The target is the ribonuclease P protein component from the Terrabacteria group.

Target sequence: MKKEYRVRKHREFDRIIHAGAKVKTPHYTIYVEKAEGQPHARIGLAVSKKNGNAVTRVRIKRQVRAMVSRHFDGKPRLNLIIVIRPSFSPSQKQGNEEELAKALAQIKDTAIE

Starting nanobody, numbered sequentially along the chain: QVQLQESGGGLVQPGGSLRLSCAASGTILRLNLVGWYRQAPGKERELVASISSSGSTMYAESVEGRFTISRDNVKNTLYLQMNSLKPEDTAMYYCRDYTSKSWGQGTQVTVSS

In silico complex, binder last:
Amino acid sequence: MKKEYRVRKHREFDRIIHAGAKVKTPHYTIYVEKAEGQPHARIGLAVSKKNGNAVTRVRIKRQVRAMVSRHFDGKPRLNLIIVIRPSFSPSQKQGNEEELAKALAQIKDTAIE
Amino acid sequence: QVQLQESGGGLVQPGGSLRLSCAASGTILRLNLVGWYRQAPGKERELVASISSSGSTMYAESVEGRFTISRDNVKNTLYLQMNSLKPEDTAMYYCRDYTSKSWGQGTQVTVSS
């Protein structure tokens, strides 16, 4: 996922989480905000400290970033924060990806309307 | 192809509740993603909530915690339970089938101040 597509600042995370529409699935909570003033989507990831140590959380972020790149084209003018819930297991790769892909499709179809 | 009929709107006092229904019919019903939108006079149509065939829900921030979207896949009916209603919830409410891109005719909800 390109650097310019990433949400990095705590202020932006907090704003999107408080203002955005919310999608909940068993292993993800995704906050969605329209961002009409930017050229493409911006995406932030948060992993619960309950998922493990810093190394484990970085590995989880890498897995999820790869799935986002495969299933979300970045063209919609949306800000997303993907919170990976404590129940997430990195060993369930196919199920994790199917769940995330369905949520991203729902967001694209619903939020762009 | 898909026909949608909303019902359950009406006049209610602030703090009250209403339950909207949307009955889907058609030659071949393949409801996947469905949702509720609303439009107040002079405003753009906005998302209220959506629900997938697997039960994944999305809510606008303004209704989260007060409204509950649900569906009955046997009856092909979509519901919106609206609690703690506010004057700003006053609008024409529409159901939407994203697969067929169909809209219902709408049902008016009026919350008197």

All structures and binding effects described here are predicted by computation, and none has been measured.

## Trial 1: Ser50Ala

The starting design is the first reference. Its Ser50, in CDR2, hydrogen-bonds to Gln106 and Thr110 on a target helix and rests against Thr110. With alanine here, predicted affinity falls sharply. The variant has no reliable binding pose, but losing the hydroxyl that makes those bonds is a plausible cause.

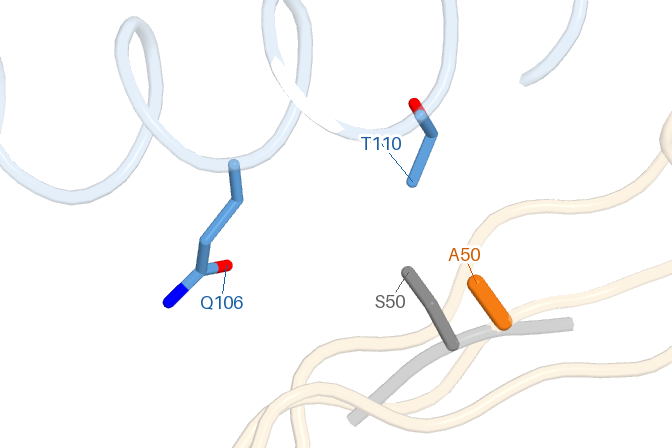
Ser50Ala beside target Gln106 and Thr110, with the old side chain gray, the new one orange and target residues blue. Only one of the repeated predictions is pictured each time, with dashes for its possible hydrogen bonds; the text goes by what most predictions agree on, which may be fewer bonds.

## Trial 2: Ser52Tyr

Binder Ser52, also in CDR2, only grazes the target's Gln106. Tyrosine is expected to reduce affinity greatly, and leaves the complex uncertain. A position with little contact can still have little room, and the ring may crowd the helix.

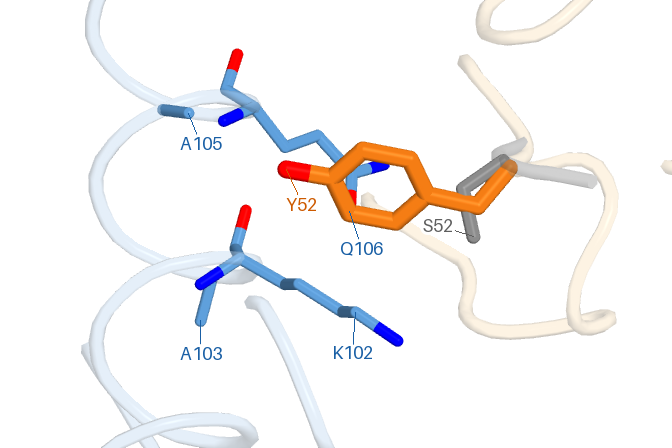
Ser52Tyr overlaid on the reference pose, near target Lys102, Ala103, Ala105 and Gln106.

## Trial 3: Thr57Trp

Thr57 in CDR2 lightly brushes target Lys22, Val23, Lys24 and Gln106. Replacing it with tryptophan is predicted to be very harmful. No dependable pose emerges; perhaps the bulky indole disturbs how the loop lies along the target's strand.

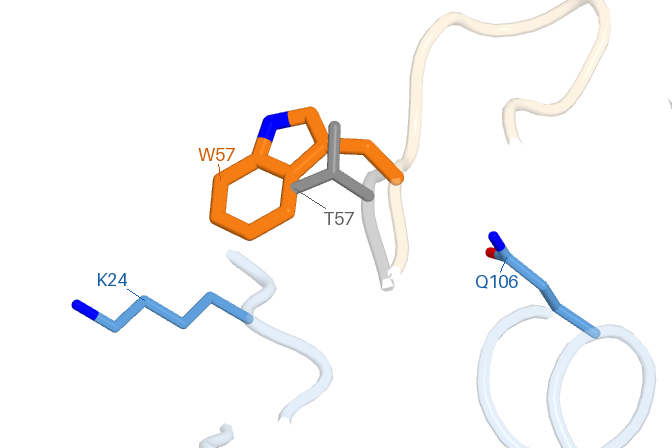
Thr57Trp beside target Lys24 and Gln106.

## Trial 4: Ser50Thr

This mutation adds a methyl group to the binder serine that bonds to target Gln106 and Thr110. Predicted affinity falls, though less than with alanine, and the pose is again uncertain. A hydroxyl alone is evidently insufficient: the added branch may crowd the site or misdirect the hydrogen bonds.

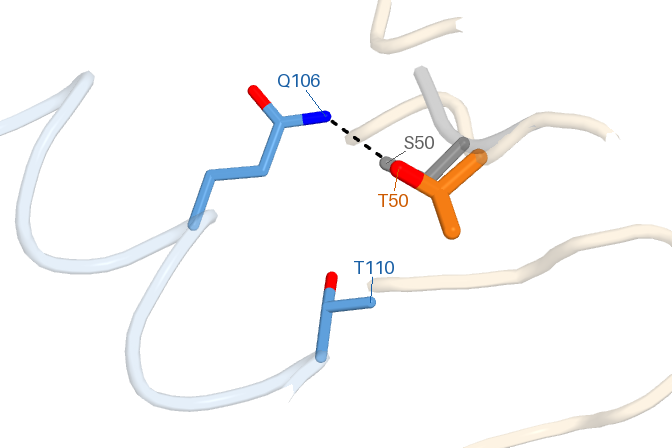
Ser50Thr beside target Gln106 and Thr110.

## Trial 5: Arg96Ser

Arg96 in CDR3 forms a salt bridge with Glu113, the last residue of the target chain. Serine is expected to reduce affinity severely. Without a trustworthy pose the cause is open, but so short a side chain probably cannot reach the target's tail.

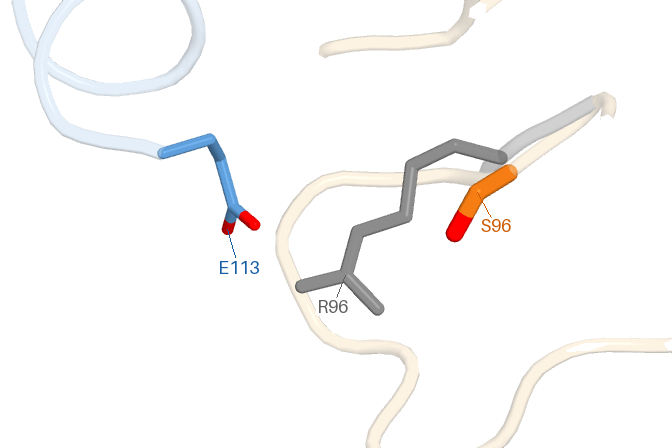
Arg96Ser overlaid on the reference pose, near target Glu113.

## Trial 6: Arg96Tyr

The same binder arginine, paired with target Glu113, now becomes tyrosine. The mutation is predicted to be harmful, although less so than serine. The complex cannot be modelled with confidence. A rigid ring may restore some bulk without matching arginine's flexible reach or charge.

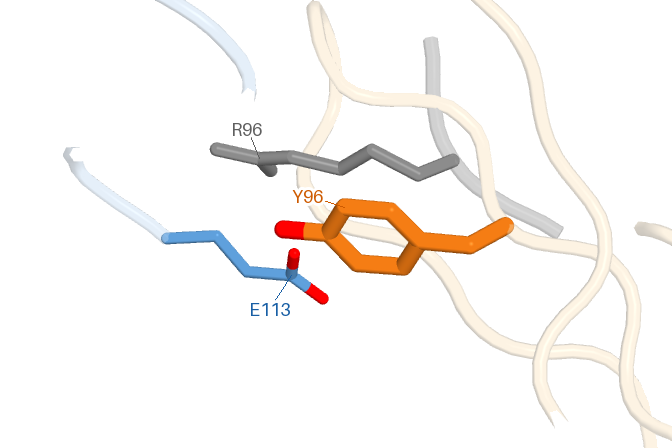
Arg96Tyr beside target Glu113.

## Trial 7: Ser56Lys

Ser56 in CDR2 hydrogen-bonds to target Gln106 through both its backbone and its side chain. Lysine brings a steep fall in predicted affinity, with no convincing pose. The target's Lys24 and Lys102 lie nearby, so repulsion between positive charges is a reasonable explanation.

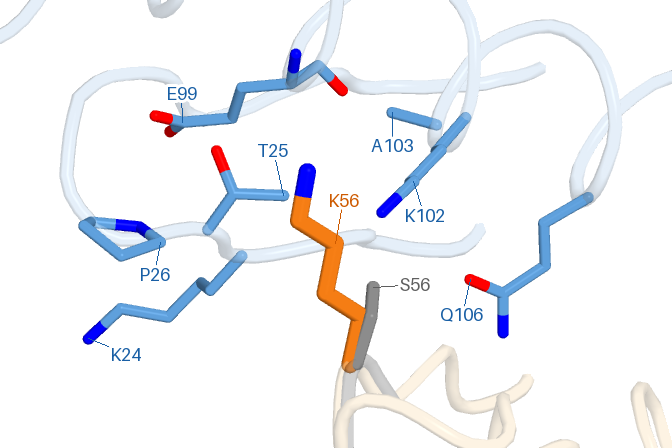
Ser56Lys overlaid on the reference pose, near target residues including Lys24, Thr25, Lys102 and Gln106.

## Trial 8: Tyr98Asn

Tyr98 in CDR3 lies against target Asp109, Thr110 and Glu113. Asparagine is expected to enhance affinity, and this variant becomes the reference.

Asn98 touches only Asp109, while the contacts with the target's tail rearrange. Binder Tyr37 and Arg96 release Glu113, giving up the salt bridge, and join binder Arg45 in packing against target Ile112. Removing the ring seems to let this hydrophobic residue settle against the nanobody, which may be worth more than an exposed ion pair.

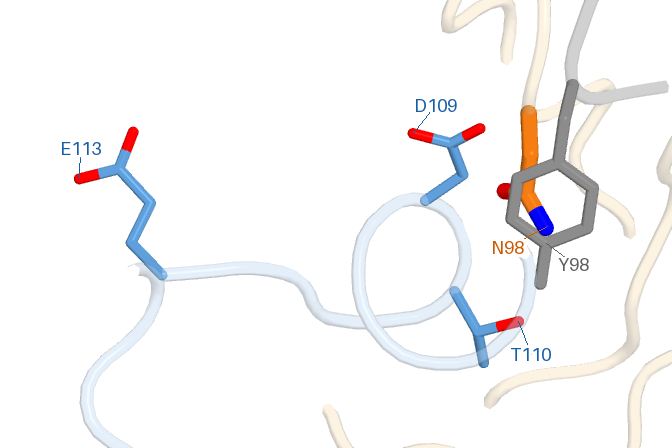
Tyr98Asn beside target Asp109, Thr110 and Glu113.

## Trial 9: Ser50Pro and Ser56Asp

Both binder serines hydrogen-bond to target Gln106, and Ser50 also bonds to Thr110. Together the mutations are predicted to be very harmful, and no reliable pose is found. Proline removes a hydroxyl and constrains the backbone, while aspartate introduces a charge beside Gln106. Their effects cannot be separated.

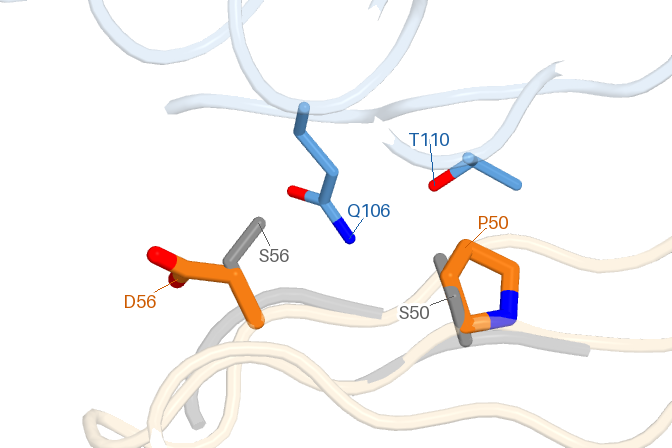
Ser50Pro and Ser56Asp overlaid on the reference pose, near target Gln106 and Thr110.

## Trial 10: Met58Gln and Arg96Ser

Met58 in CDR2 nestles among target Val23, Val32, Ile107 and Thr110, and binder Arg96 now leans on target Ile112. Predicted affinity drops far below the reference, and the pose is uncertain. A polar amide should suit that largely hydrophobic patch poorly, but Arg96Ser was already damaging alone, so the cost of glutamine is unknown.

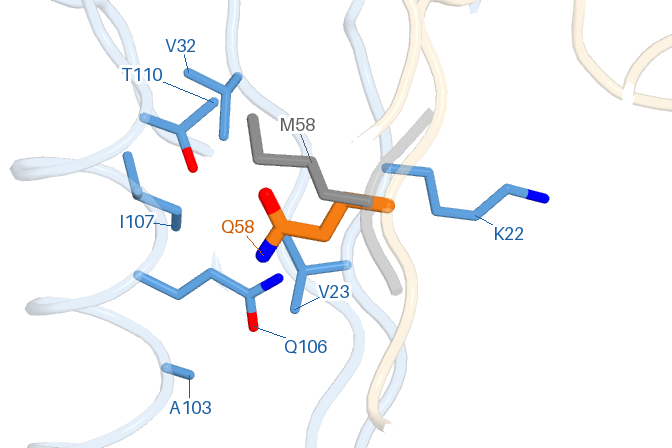
Met58Gln overlaid on the reference pose, near target residues including Val23, Val32, Ile107 and Thr110.

## Trial 11: Ser50Arg and Asn98Asp

Binder Ser50 bonds to target Gln106 and Thr110, while binder Asn98 touches target Asp109. This pair is expected to reduce affinity greatly. With no credible complex to inspect, either mutation could be responsible: arginine may be too large for the serine's site, and aspartate may repel Asp109.

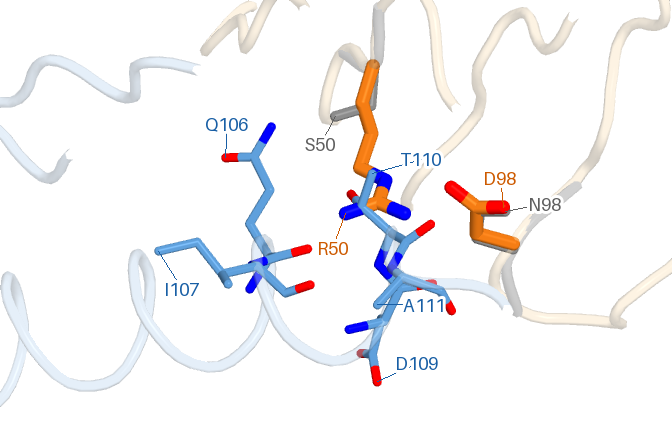
Ser50Arg and Asn98Asp overlaid on the reference pose, near target Gln106, Ile107, Asp109, Thr110 and Ala111.

## Trial 12: Ser50Lys

Lysine alone replaces the binder serine that bonds to target Gln106 and Thr110. Predicted affinity falls heavily, and the variant cannot be placed reliably. Together with alanine and threonine, this suggests a site that needs both a hydroxyl and a very small side chain.

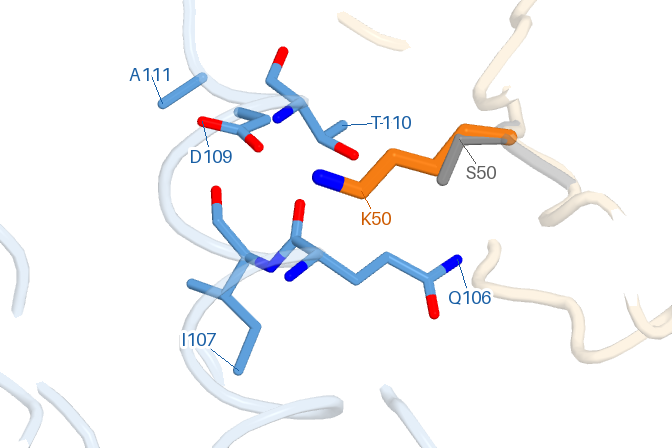
Ser50Lys overlaid on the reference pose, near target Gln106, Ile107, Asp109, Thr110 and Ala111.

## Trial 13: Arg96Leu

Binder Arg96, which packs against target Ile112, becomes leucine. The change is predicted to be very harmful.

Leu96 merely skims target Ala111. Binder Tyr37 shifts its hydrogen bond from the backbone of Thr110 to that of Ala111, and both Tyr37 and Arg45 lose Ile112. New contacts, from binder Met58 to Ile112 and binder Leu33 to Thr110, apparently do not compensate. Arginine seems to help position the tail in a way that hydrophobicity alone cannot.

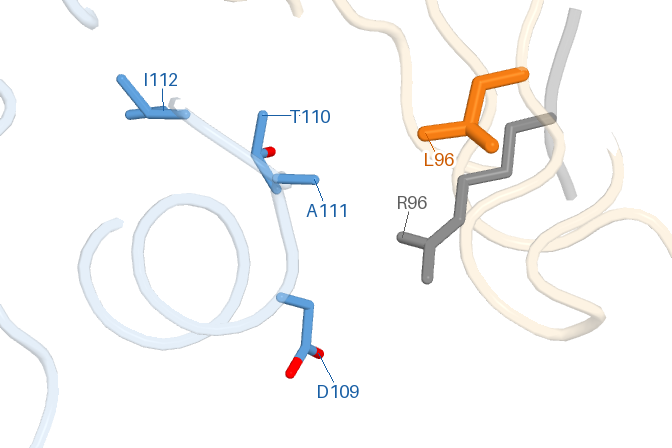
Arg96Leu beside target Asp109, Thr110, Ala111 and Ile112.

## Trial 14: Ser56Asn

Asparagine replaces binder Ser56, whose backbone and hydroxyl both bond to target Gln106. The mutation is predicted to be harmless but brings no clear gain, so the reference stays.

Asn56 keeps the backbone bond, loses the side-chain bond and packs against target Thr25. Next door, binder Thr57 gains a backbone hydrogen bond with target Lys24. These gains may offset the loss, suggesting that the hydroxyl is dispensable here.

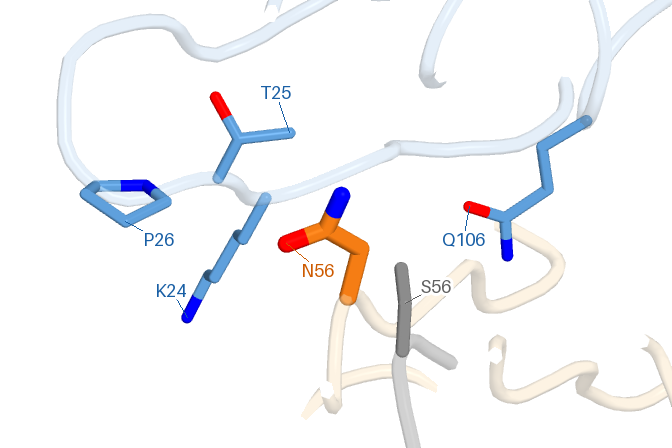
Ser56Asn beside target Lys24, Thr25, Pro26 and Gln106.

## Trial 15: Leu33Thr and Thr57Leu

Leu33 in CDR1 rests on target Gln106 and Asp109, while binder Thr57 grazes target Lys22, Val23 and Gln106. Predicted affinity rises, and both mutations join Asn98 in the new reference.

Thr33 retains only Asp109, and Leu57 still makes just glancing contacts, now including Lys24. Elsewhere, binder Ser52 packs against Gln106 and binder Glu61 gains a backbone hydrogen bond with target Gly20, although Ser50 loses its bond to Thr110. The nanobody may have reseated slightly, but neither mutation can be credited alone.

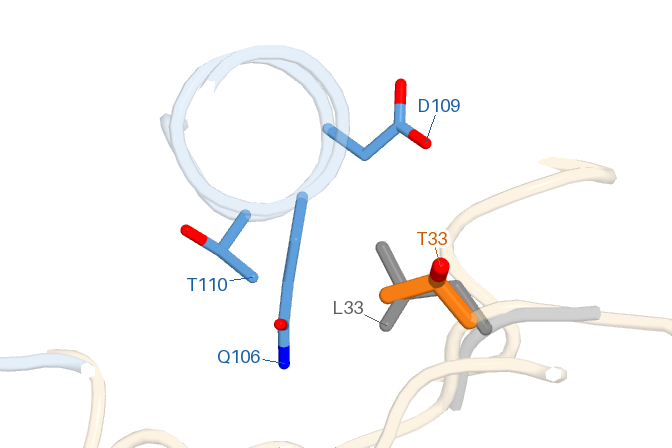
Leu33Thr beside target Gln106, Asp109 and Thr110.

## Trial 16: Ser50Glu and Met58Ile

Binder Ser50 now bonds only to target Gln106, and binder Met58 contacts target Ala21, Val23, Val32, Ile107 and Thr110. The double mutation is expected to reduce affinity sharply, and gives no dependable pose. Glutamate may overfill the serine's site, and branched isoleucine may lack methionine's reach, but the trial cannot distinguish these possibilities.

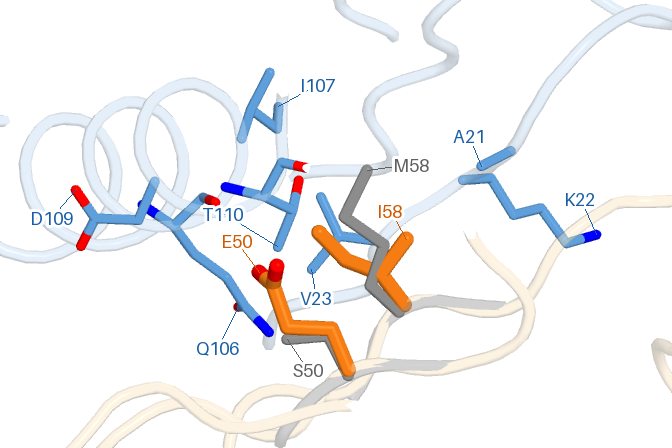
Ser50Glu and Met58Ile overlaid on the reference pose, near target residues including Ala21, Val23, Gln106, Ile107 and Thr110.

## Trial 17: Ser52Arg

Binder Ser52 now sits against target Gln106. With arginine in its place, predicted affinity falls a long way and the complex becomes uncertain. Tyrosine, which is uncharged, fared similarly, so size is the likelier shared problem.

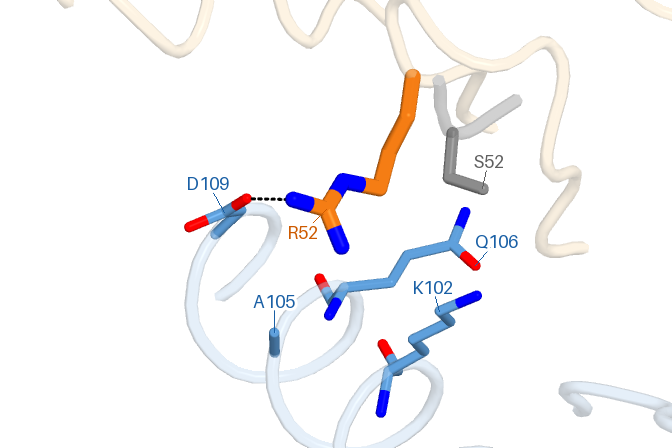
Ser52Arg beside target Lys102, Ala105, Gln106 and Asp109.

## Trial 18: Asn98His

Binder Asn98 touches only target Asp109. Histidine is expected to reduce affinity relative to the reference.

His98 keeps that contact and adds a hydrogen bond to the backbone of Asp109, but binder Arg96 loses its hold on target Ile112. As with the original tyrosine, a ring here may interfere with seating the tail, at a cost the extra bond does not repay.

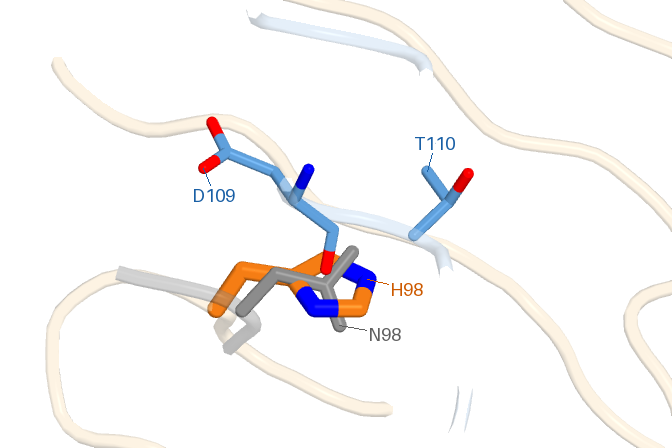
Asn98His beside target Asp109 and Thr110.

## Trial 19: Ser56Ile

Binder Ser56, with its backbone and side-chain bonds to target Gln106, becomes isoleucine. This mutation is predicted to be helpful and is carried forward.

Ile56 preserves the backbone bond and packs against target Thr25, Lys102 and Gln106. It probably covers the nonpolar parts of these residues, bridging strand and helix more fully than serine or asparagine while avoiding lysine's charge.

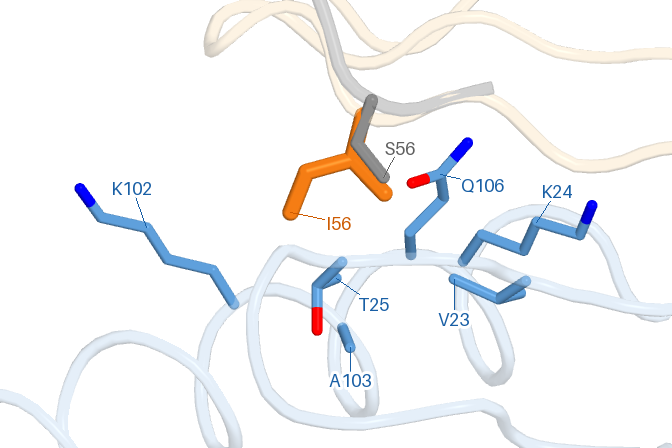
Ser56Ile beside target Val23, Lys24, Thr25, Lys102, Ala103 and Gln106.

## The final design

The best design carries Leu33Thr, Ser56Ile, Thr57Leu and Tyr98Asn. Its interface is modelled with confidence, and its predicted affinity is far above that of the starting nanobody.

Final sequence: QVQLQESGGGLVQPGGSLRLSCAASGTILRLNTVGWYRQAPGKERELVASISSSGILMYAESVEGRFTISRDNVKNTLYLQMNSLKPEDTAMYYCRDNTSKSWGQGTQVTVSS

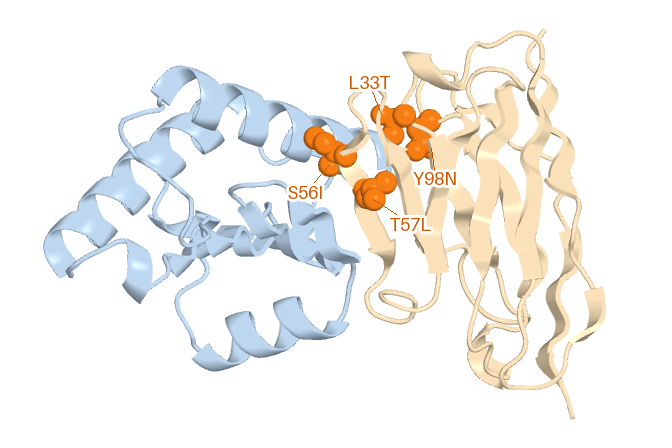
The final complex, with the target pale blue, the binder pale orange and the side chains that differ from the start shown as orange spheres.

## What this target wants from a binder

Along the target helix bearing Gln106, Asp109 and Thr110, the predictions favor small side chains. Binder position 50 prefers serine, which bonds to Gln106, and even threonine is a poorer substitute. Position 52 also prefers serine to large residues. Framework Leu47 packs against Thr110, and Tyr37 bonds to its backbone.

Between that helix and the neighboring strand, the models favor hydrophobic packing from binder Ile56 and Met58, although methionine was never replaced alone. Binder Tyr59 and Glu61 make backbone bonds to target Lys22 and Gly20, while framework glutamates form salt bridges with target Lys22, Lys24 and Lys34. Thr33 and Leu57 are supported only as a pair.

At the tail, the predictions favor arginine at binder position 96 and a compact, neutral asparagine at 98, leaving target Ile112 to pack against binder Tyr37, Arg45, Arg96 and Trp103. They argue against replacing Ser50 or Arg96, and against bulk at 52, positive charge at 56, tryptophan at 57 and rings at 98.